# A minibinder at the helices of a MarR regulator

Let's begin with a phenylalanine. It sits on a helix near the N terminus of our target, a MarR-family DNA-binding transcriptional regulator from Actinomycetes, and side chains from the first and third helices of a 79-residue minibinder gather around it.

Here is the target: MAPNTAPNTDFIAAAKTNWEKHGWGDAASGMATLTSVVRVAQMMRTRCEQTLAPFGISFARYELLTLLHFTRHGALPMSKISERLQVHPASVTHTVARLERDGLVRRGSSAEDKRVILVSITDQGIALVKAATPELNAVFRNLGLTKDAQEDLYQICSDFRRIAGDF

And here is the starting design: MTVNEQLEAAYQRLQQLAADGEATKKSFKDFRRELEQILEDNEPDSDDPAELEQIVRDYRLLGWVVRMAVFGSSGDDDD

Predicted structure:
Amino acid sequence: MAPNTAPNTDFIAAAKTNWEKHGWGDAASGMATLTSVVRVAQMMRTRCEQTLAPFGISFARYELLTLLHFTRHGALPMSKISERLQVHPASVTHTVARLERDGLVRRGSSAEDKRVILVSITDQGIALVKAATPELNAVFRNLGLTKDAQEDLYQICSDFRRIAGDF
Amino acid sequence: MTVNEQLEAAYQRLQQLAADGEATKKSFKDFRRELEQILEDNEPDSDDPAELEQIVRDYRLLGWVVRMAVFGSSGDDDD
């Protein structure tokens, strides 16, 4: 962040101190850690959305387009999209409808089973992914952490996920 | 402004009131109300309404943390 940005009060740190003063010192570090992770996730999400805004897409739309683009034939059944993205089918339906309106994907029936809706990325969709990805990669390259701090955070998160059974 | 930018702006205004020593209990109630209004206005057009609801809940948590920073030792609980 630029050094001439006005500093804000660190309210998470102040809340931690008050947790300690209230007699909950055993839990204060955990409370501050949990809320810090929530805040950092929001900040990272916002950077990604801000980066994608000039391209006219949300991160949800970008994810769907990249899923299709990296799929062998650029196409997937609606149910597979929901499965692969881990989002509710209604959300996929909303996103696909908006992408199709903008010419970025198209829907069609499967030749094998006409009840199956197949979603395919268009050339315009591919072009958008190719234009947006370098800008999003710039965000990934510059999270505002040193290289060592970034690796440490990644490892801490990986350990948490392993212990919790996420993999 | 994207929905995420609207939520962030509301949060920044709350933090500024608190930093200036001007946040009241009403400020925190107004913040929660503003979050709910942003959700109501944007959820019908959202690509992922469930994710938007979770993001709003996360901002409610962060607002509660600011409240605890400002009023935490008083023991006063409006929730």

Every structure and binding outcome here is computed, with no affinity measurement behind it. Each variant is made from the running best, initially the starting design, and its changes carry forward only if it is predicted to bind better.

## Helix 2, the following loop and helix 3

With P44R and D47Y, the binder is expected to bind less tightly. Its loop residue D47 starts with a salt bridge to target R61 and a hydrogen bond to target S58. Tyrosine still reaches R61 and also meets the target's H94 and R98, but it has no charge to offer. In helix 2, the new R44 finds no stable partner, and binder D45 loses its salt bridge to R98. A less acidic binder probably suits these arginines poorly, though either change could be responsible.

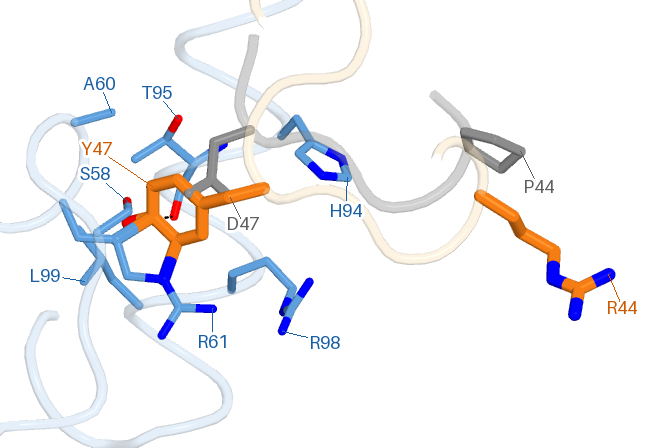
D47Y and P44R near target S58, R61, H94 and R98, with old side chains gray, new ones orange and target residues blue. Dashes in these pictures mark polar contacts in a single prediction; the text goes by what most predictions agree on, which may be fewer bonds.

The predicted effect of E36L on binding is neutral. Neither glutamate nor leucine makes lasting contact with the target from this helix 2 position, which fits the result.

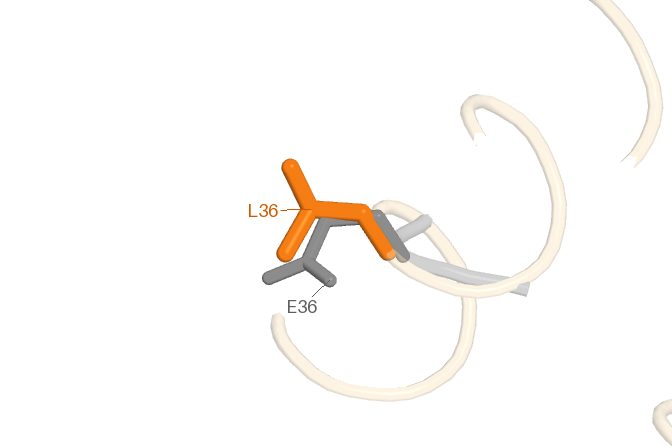
E36L, with no target residue near enough to be drawn.

Next comes the variant with P49T and W64I, whose modelled binding is on par with that of the running best. Both sit in helix 3, where position 49 only grazes target S91, before and after. Binder W64 rests against target W19, and isoleucine gives that up, so this aromatic contact appears dispensable.

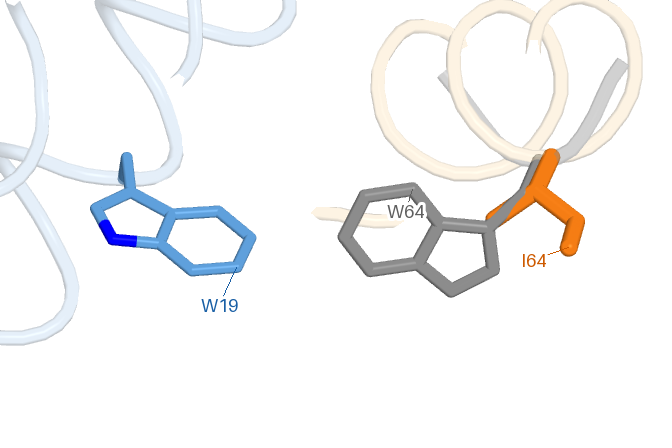
W64I beside target W19.

Now A69G, and its computed consequence for complex formation: a loss. Late in helix 3, alanine nestles against the target's A14, A15 and F11, our opening phenylalanine, while its backbone hydrogen-bonds to target N18. Glycine only skims them, and F11 exchanges binder Q15 for V70 as a neighbour. The missing methyl group plausibly costs both packing and helix stability.

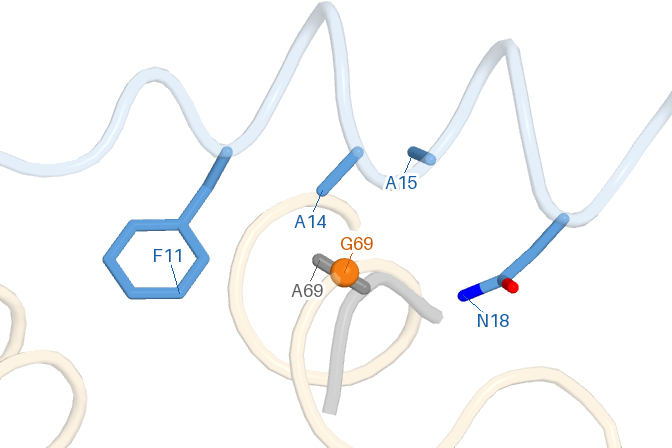
A69G among target F11, A14, A15 and N18.

We check D47N with V65I, and the prediction looks like a downgrade. Asparagine has roughly aspartate's shape without its charge, and the loop's links to target R61 and S58 fade, as does the salt bridge from binder D45 to target R98. In helix 3, I65 keeps the target's I12 and T35 and adds M31, while binder L61 slips off T35. I suspect the lost charge, but this pair doesn't isolate it.

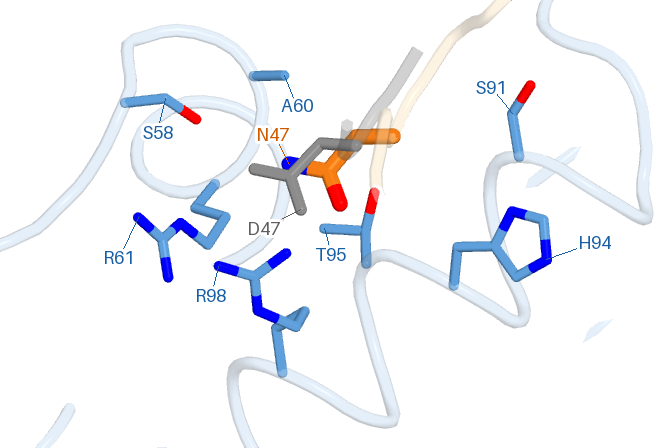
D47N near target S58, R61, H94 and R98.

The thing to know about D47K is that it greatly weakens the predicted interaction. No reliable bound arrangement emerges, so we have no new contacts to read. The likely reason is repulsion, since a positive side chain replaces the acid that paired with target R61.

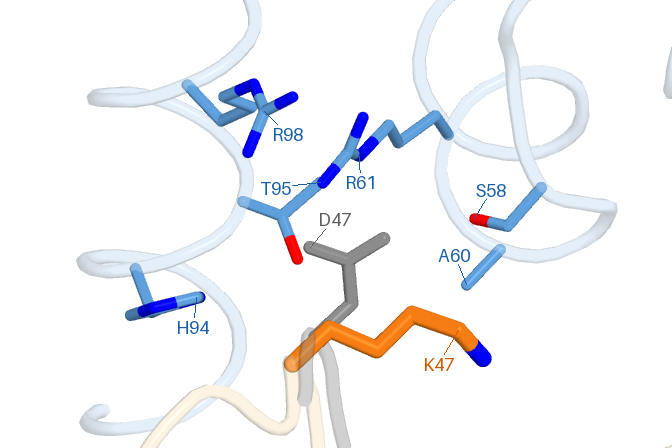
D47K with target S58, R61, T95 and R98.

## Helix 1 and the middle of the site

With E8L and L61I, the binder is expected to hold the target less tightly. In helix 1, leucine cannot replace E8's salt bridge to target R39. In helix 3, isoleucine, which branches closer to the backbone, only brushes target T35, where leucine sat snugly. Either loss may matter, and a new contact between binder W64 and target M31 evidently doesn't compensate.

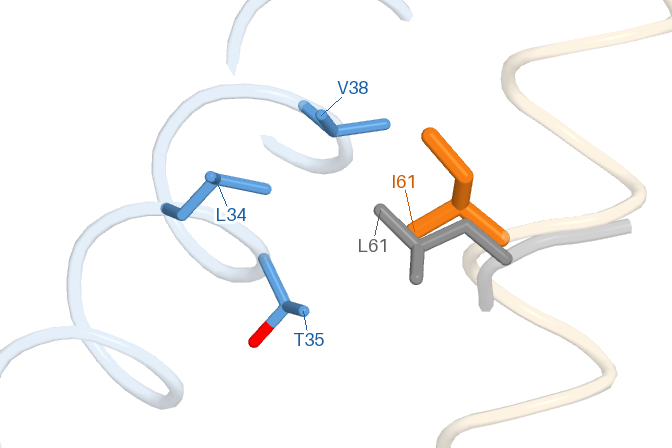
L61I beside target L34, T35 and V38.

The computed effect of Y11L with G21P is negative. Leucine in helix 1 still lies against target R39, loop position 21 stays clear of the target, and binder N4 gains target E49 while binder L62 loses target V38. Perhaps an aromatic ring suits arginine better, or proline strains the loop; the contacts don't settle it.

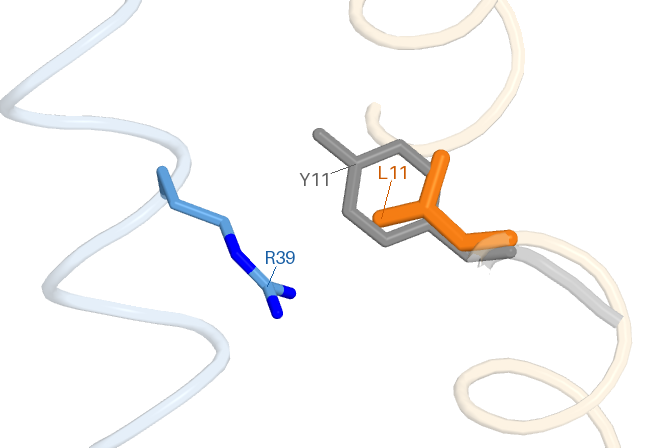
Y11L beside target R39.

## The loop after helix 3

Now consider the S73P variant, whose predicted binding is stronger than that of the running best. Serine in this loop has no settled partner, whereas proline tucks against the target's N18, W19, H22 and W24. Proline's ring often sits well on aromatic faces, and it also stiffens a loop. Those benefits seem to outweigh losing the salt bridge from binder D45 to target R98. We carry S73P forward.

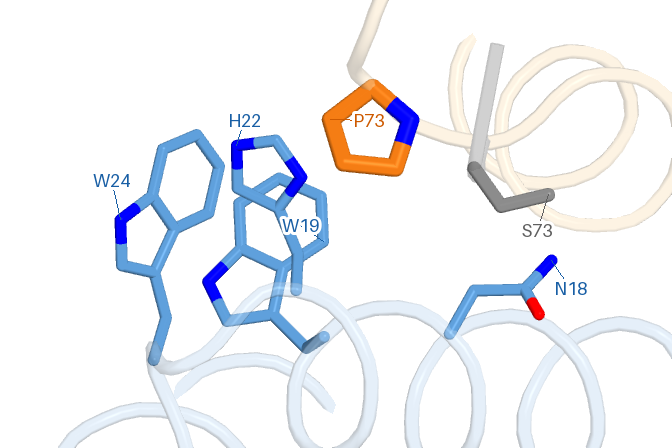
S73P with target N18, W19, H22 and W24, the old binder laid onto the new pose.

## Along helices 1 and 3

Take N4Q with E5P, and the modelled consequence for the complex: a loss. Glutamine gains a hydrogen bond to target T46, which asparagine only approached. Binder position 5 has no steady partner in either the running best or this variant, and binder L62 loses target V38. Proline may disturb the start of helix 1, though that is an inference.

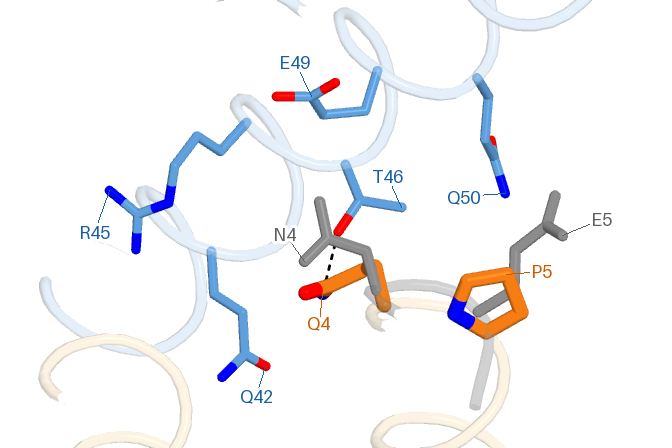
N4Q and E5P near target R45, T46, E49 and Q50.

We check Y59H, and it looks like a step down in predicted binding. In helix 3, histidine keeps tyrosine's contact with target Q42 and even adds a hydrogen bond. Meanwhile, binder D47 loses a salt bridge that it makes to target R98 in the running best. That may contribute, but the local contacts don't explain the result.

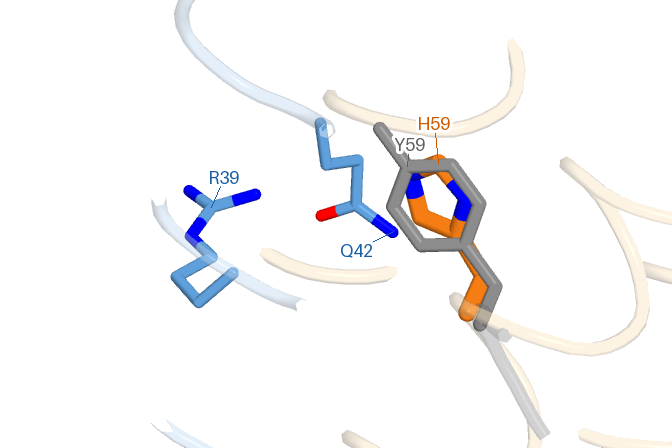
Y59H beside target R39 and Q42.

The thing to know about E8R with A69G is that the pair is predicted to weaken binding sharply. Arginine gives up glutamate's salt bridge to target R39 and hydrogen-bonds to target T46 instead. Glycine keeps the backbone bond to target N18 but sheds alanine's packing, and binder D47 loses contacts with target S58 and R61. A69G alone was less damaging on the starting design, so reversing the charge beside R39 probably adds to the harm.

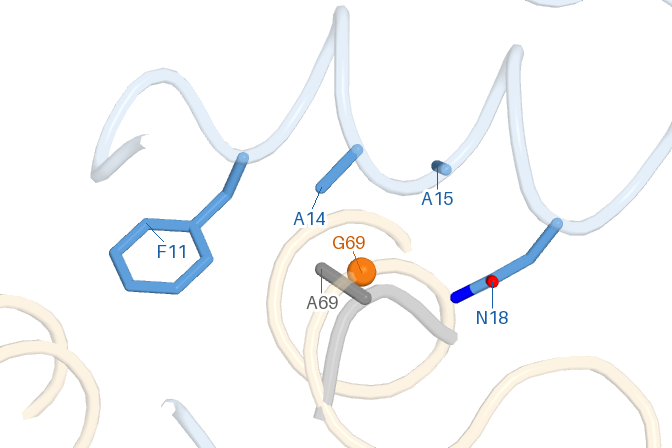
A69G with target F11, A14, A15 and N18.

With L61H and M68W, both in helix 3, the binder is expected to bind about as tightly. Histidine gains a hydrogen bond to target T35 but lets go of target V38. Tryptophan keeps methionine's contacts with the target's N18 and W19 and adds M31. Elsewhere, binder W64 leaves W19, and binder D45 regains its salt bridge to target R98. These gains and losses may cancel.

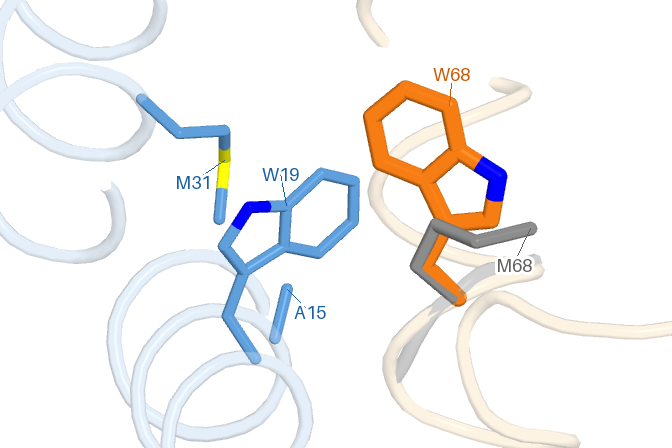
M68W near target A15, W19 and M31.

The modelled effect of M68A is neutral. Alanine is too short to reach target W19 as methionine does, but the hydrogen bond to target N18 comes from the backbone and survives. A large side chain seems optional here.

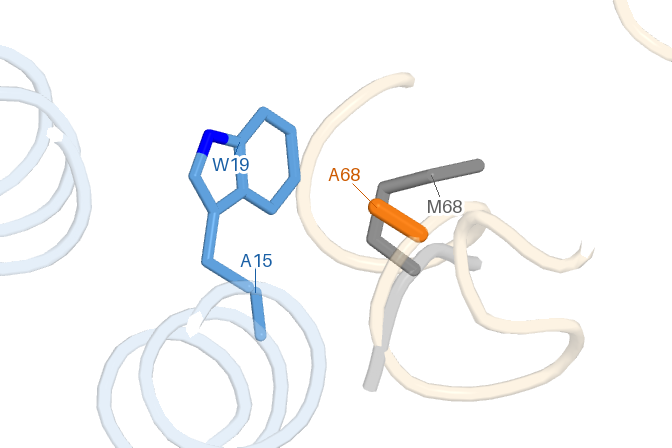
M68A beside target A15 and W19.

We turn to the variant with N4D and L62M, whose computed binding is stronger than that of the running best. Where asparagine hardly engaged the target, aspartate in helix 1 settles against its R45, T46 and E49 and forms a salt bridge with R45, despite E49's like charge. In helix 3, flexible methionine keeps target R39 and trades target V38 for I12. Binder E5 also gains a hydrogen bond to target Q50. The salt bridge is an appealing explanation, but neither change is tested alone. Both carry forward.

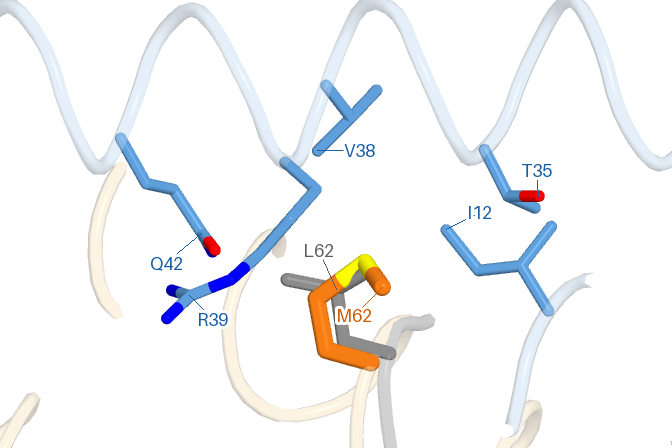
L62M among target I12, T35, V38, R39 and Q42.

Now P44S with M68A, and the predicted consequence for the complex: essentially no difference. In helix 2, serine drops proline's glancing contact with target R98. Alanine again gives up target W19 while keeping the backbone bond to target N18, and binder M62 picks up target V38. Neither replaced side chain appears essential.

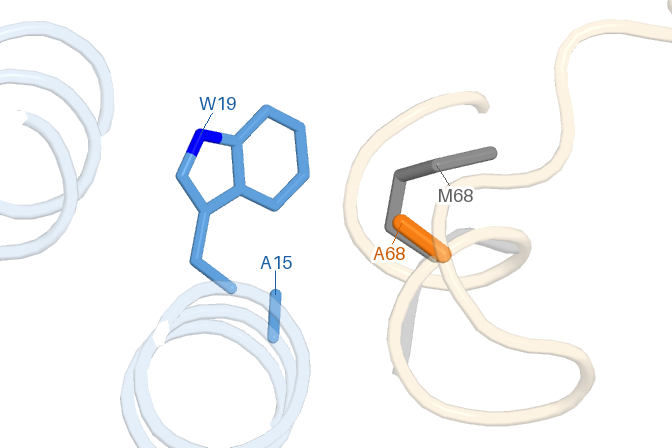
M68A with target A15 and W19.

## The whole interface

The overall best design carries N4D, L62M and S73P. It is predicted to bind far better than the start, and its interface is modelled with confidence.

Here is its sequence: MTVDEQLEAAYQRLQQLAADGEATKKSFKDFRRELEQILEDNEPDSDDPAELEQIVRDYRLMGWVVRMAVFGPSGDDDD

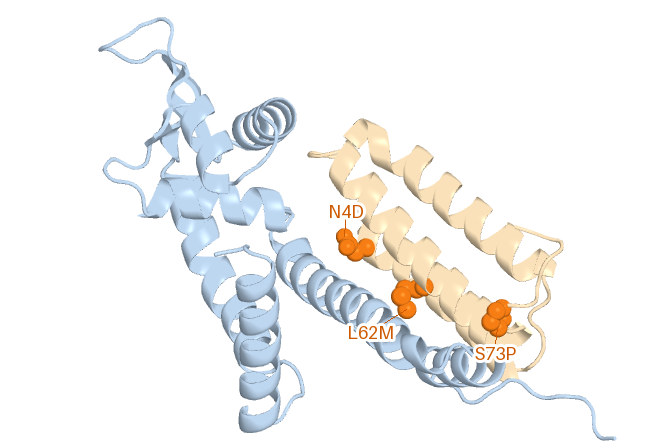
The final complex, with the target pale blue, the binder pale orange and side chains that differ from the start as orange spheres.

So what does this target want? The predictions favor acids facing its arginines. The clearest case is binder D47, which pairs with target R61 and R98. Binder E8 at target R39 and binder D4 at target R45 point the same way, although that evidence comes from paired changes.

At the target's aromatic end, the predictions favor compact nonpolar side chains: alanine at binder position 69 against target F11, and proline at 73 against target W19, H22 and W24. In between, they favor tyrosine over histidine at binder position 59, and the best design packs with its Y11, L61 and M62, none of them tested alone. Bulk at binder positions 64 and 68 looks negotiable.

The things to avoid, by these predictions, are removing or reversing the charge at binder position 47, probably doing so at 8, and putting glycine at 69. And be wary of judging a change by one new hydrogen bond, because a variant can gain one and still be predicted to bind less well.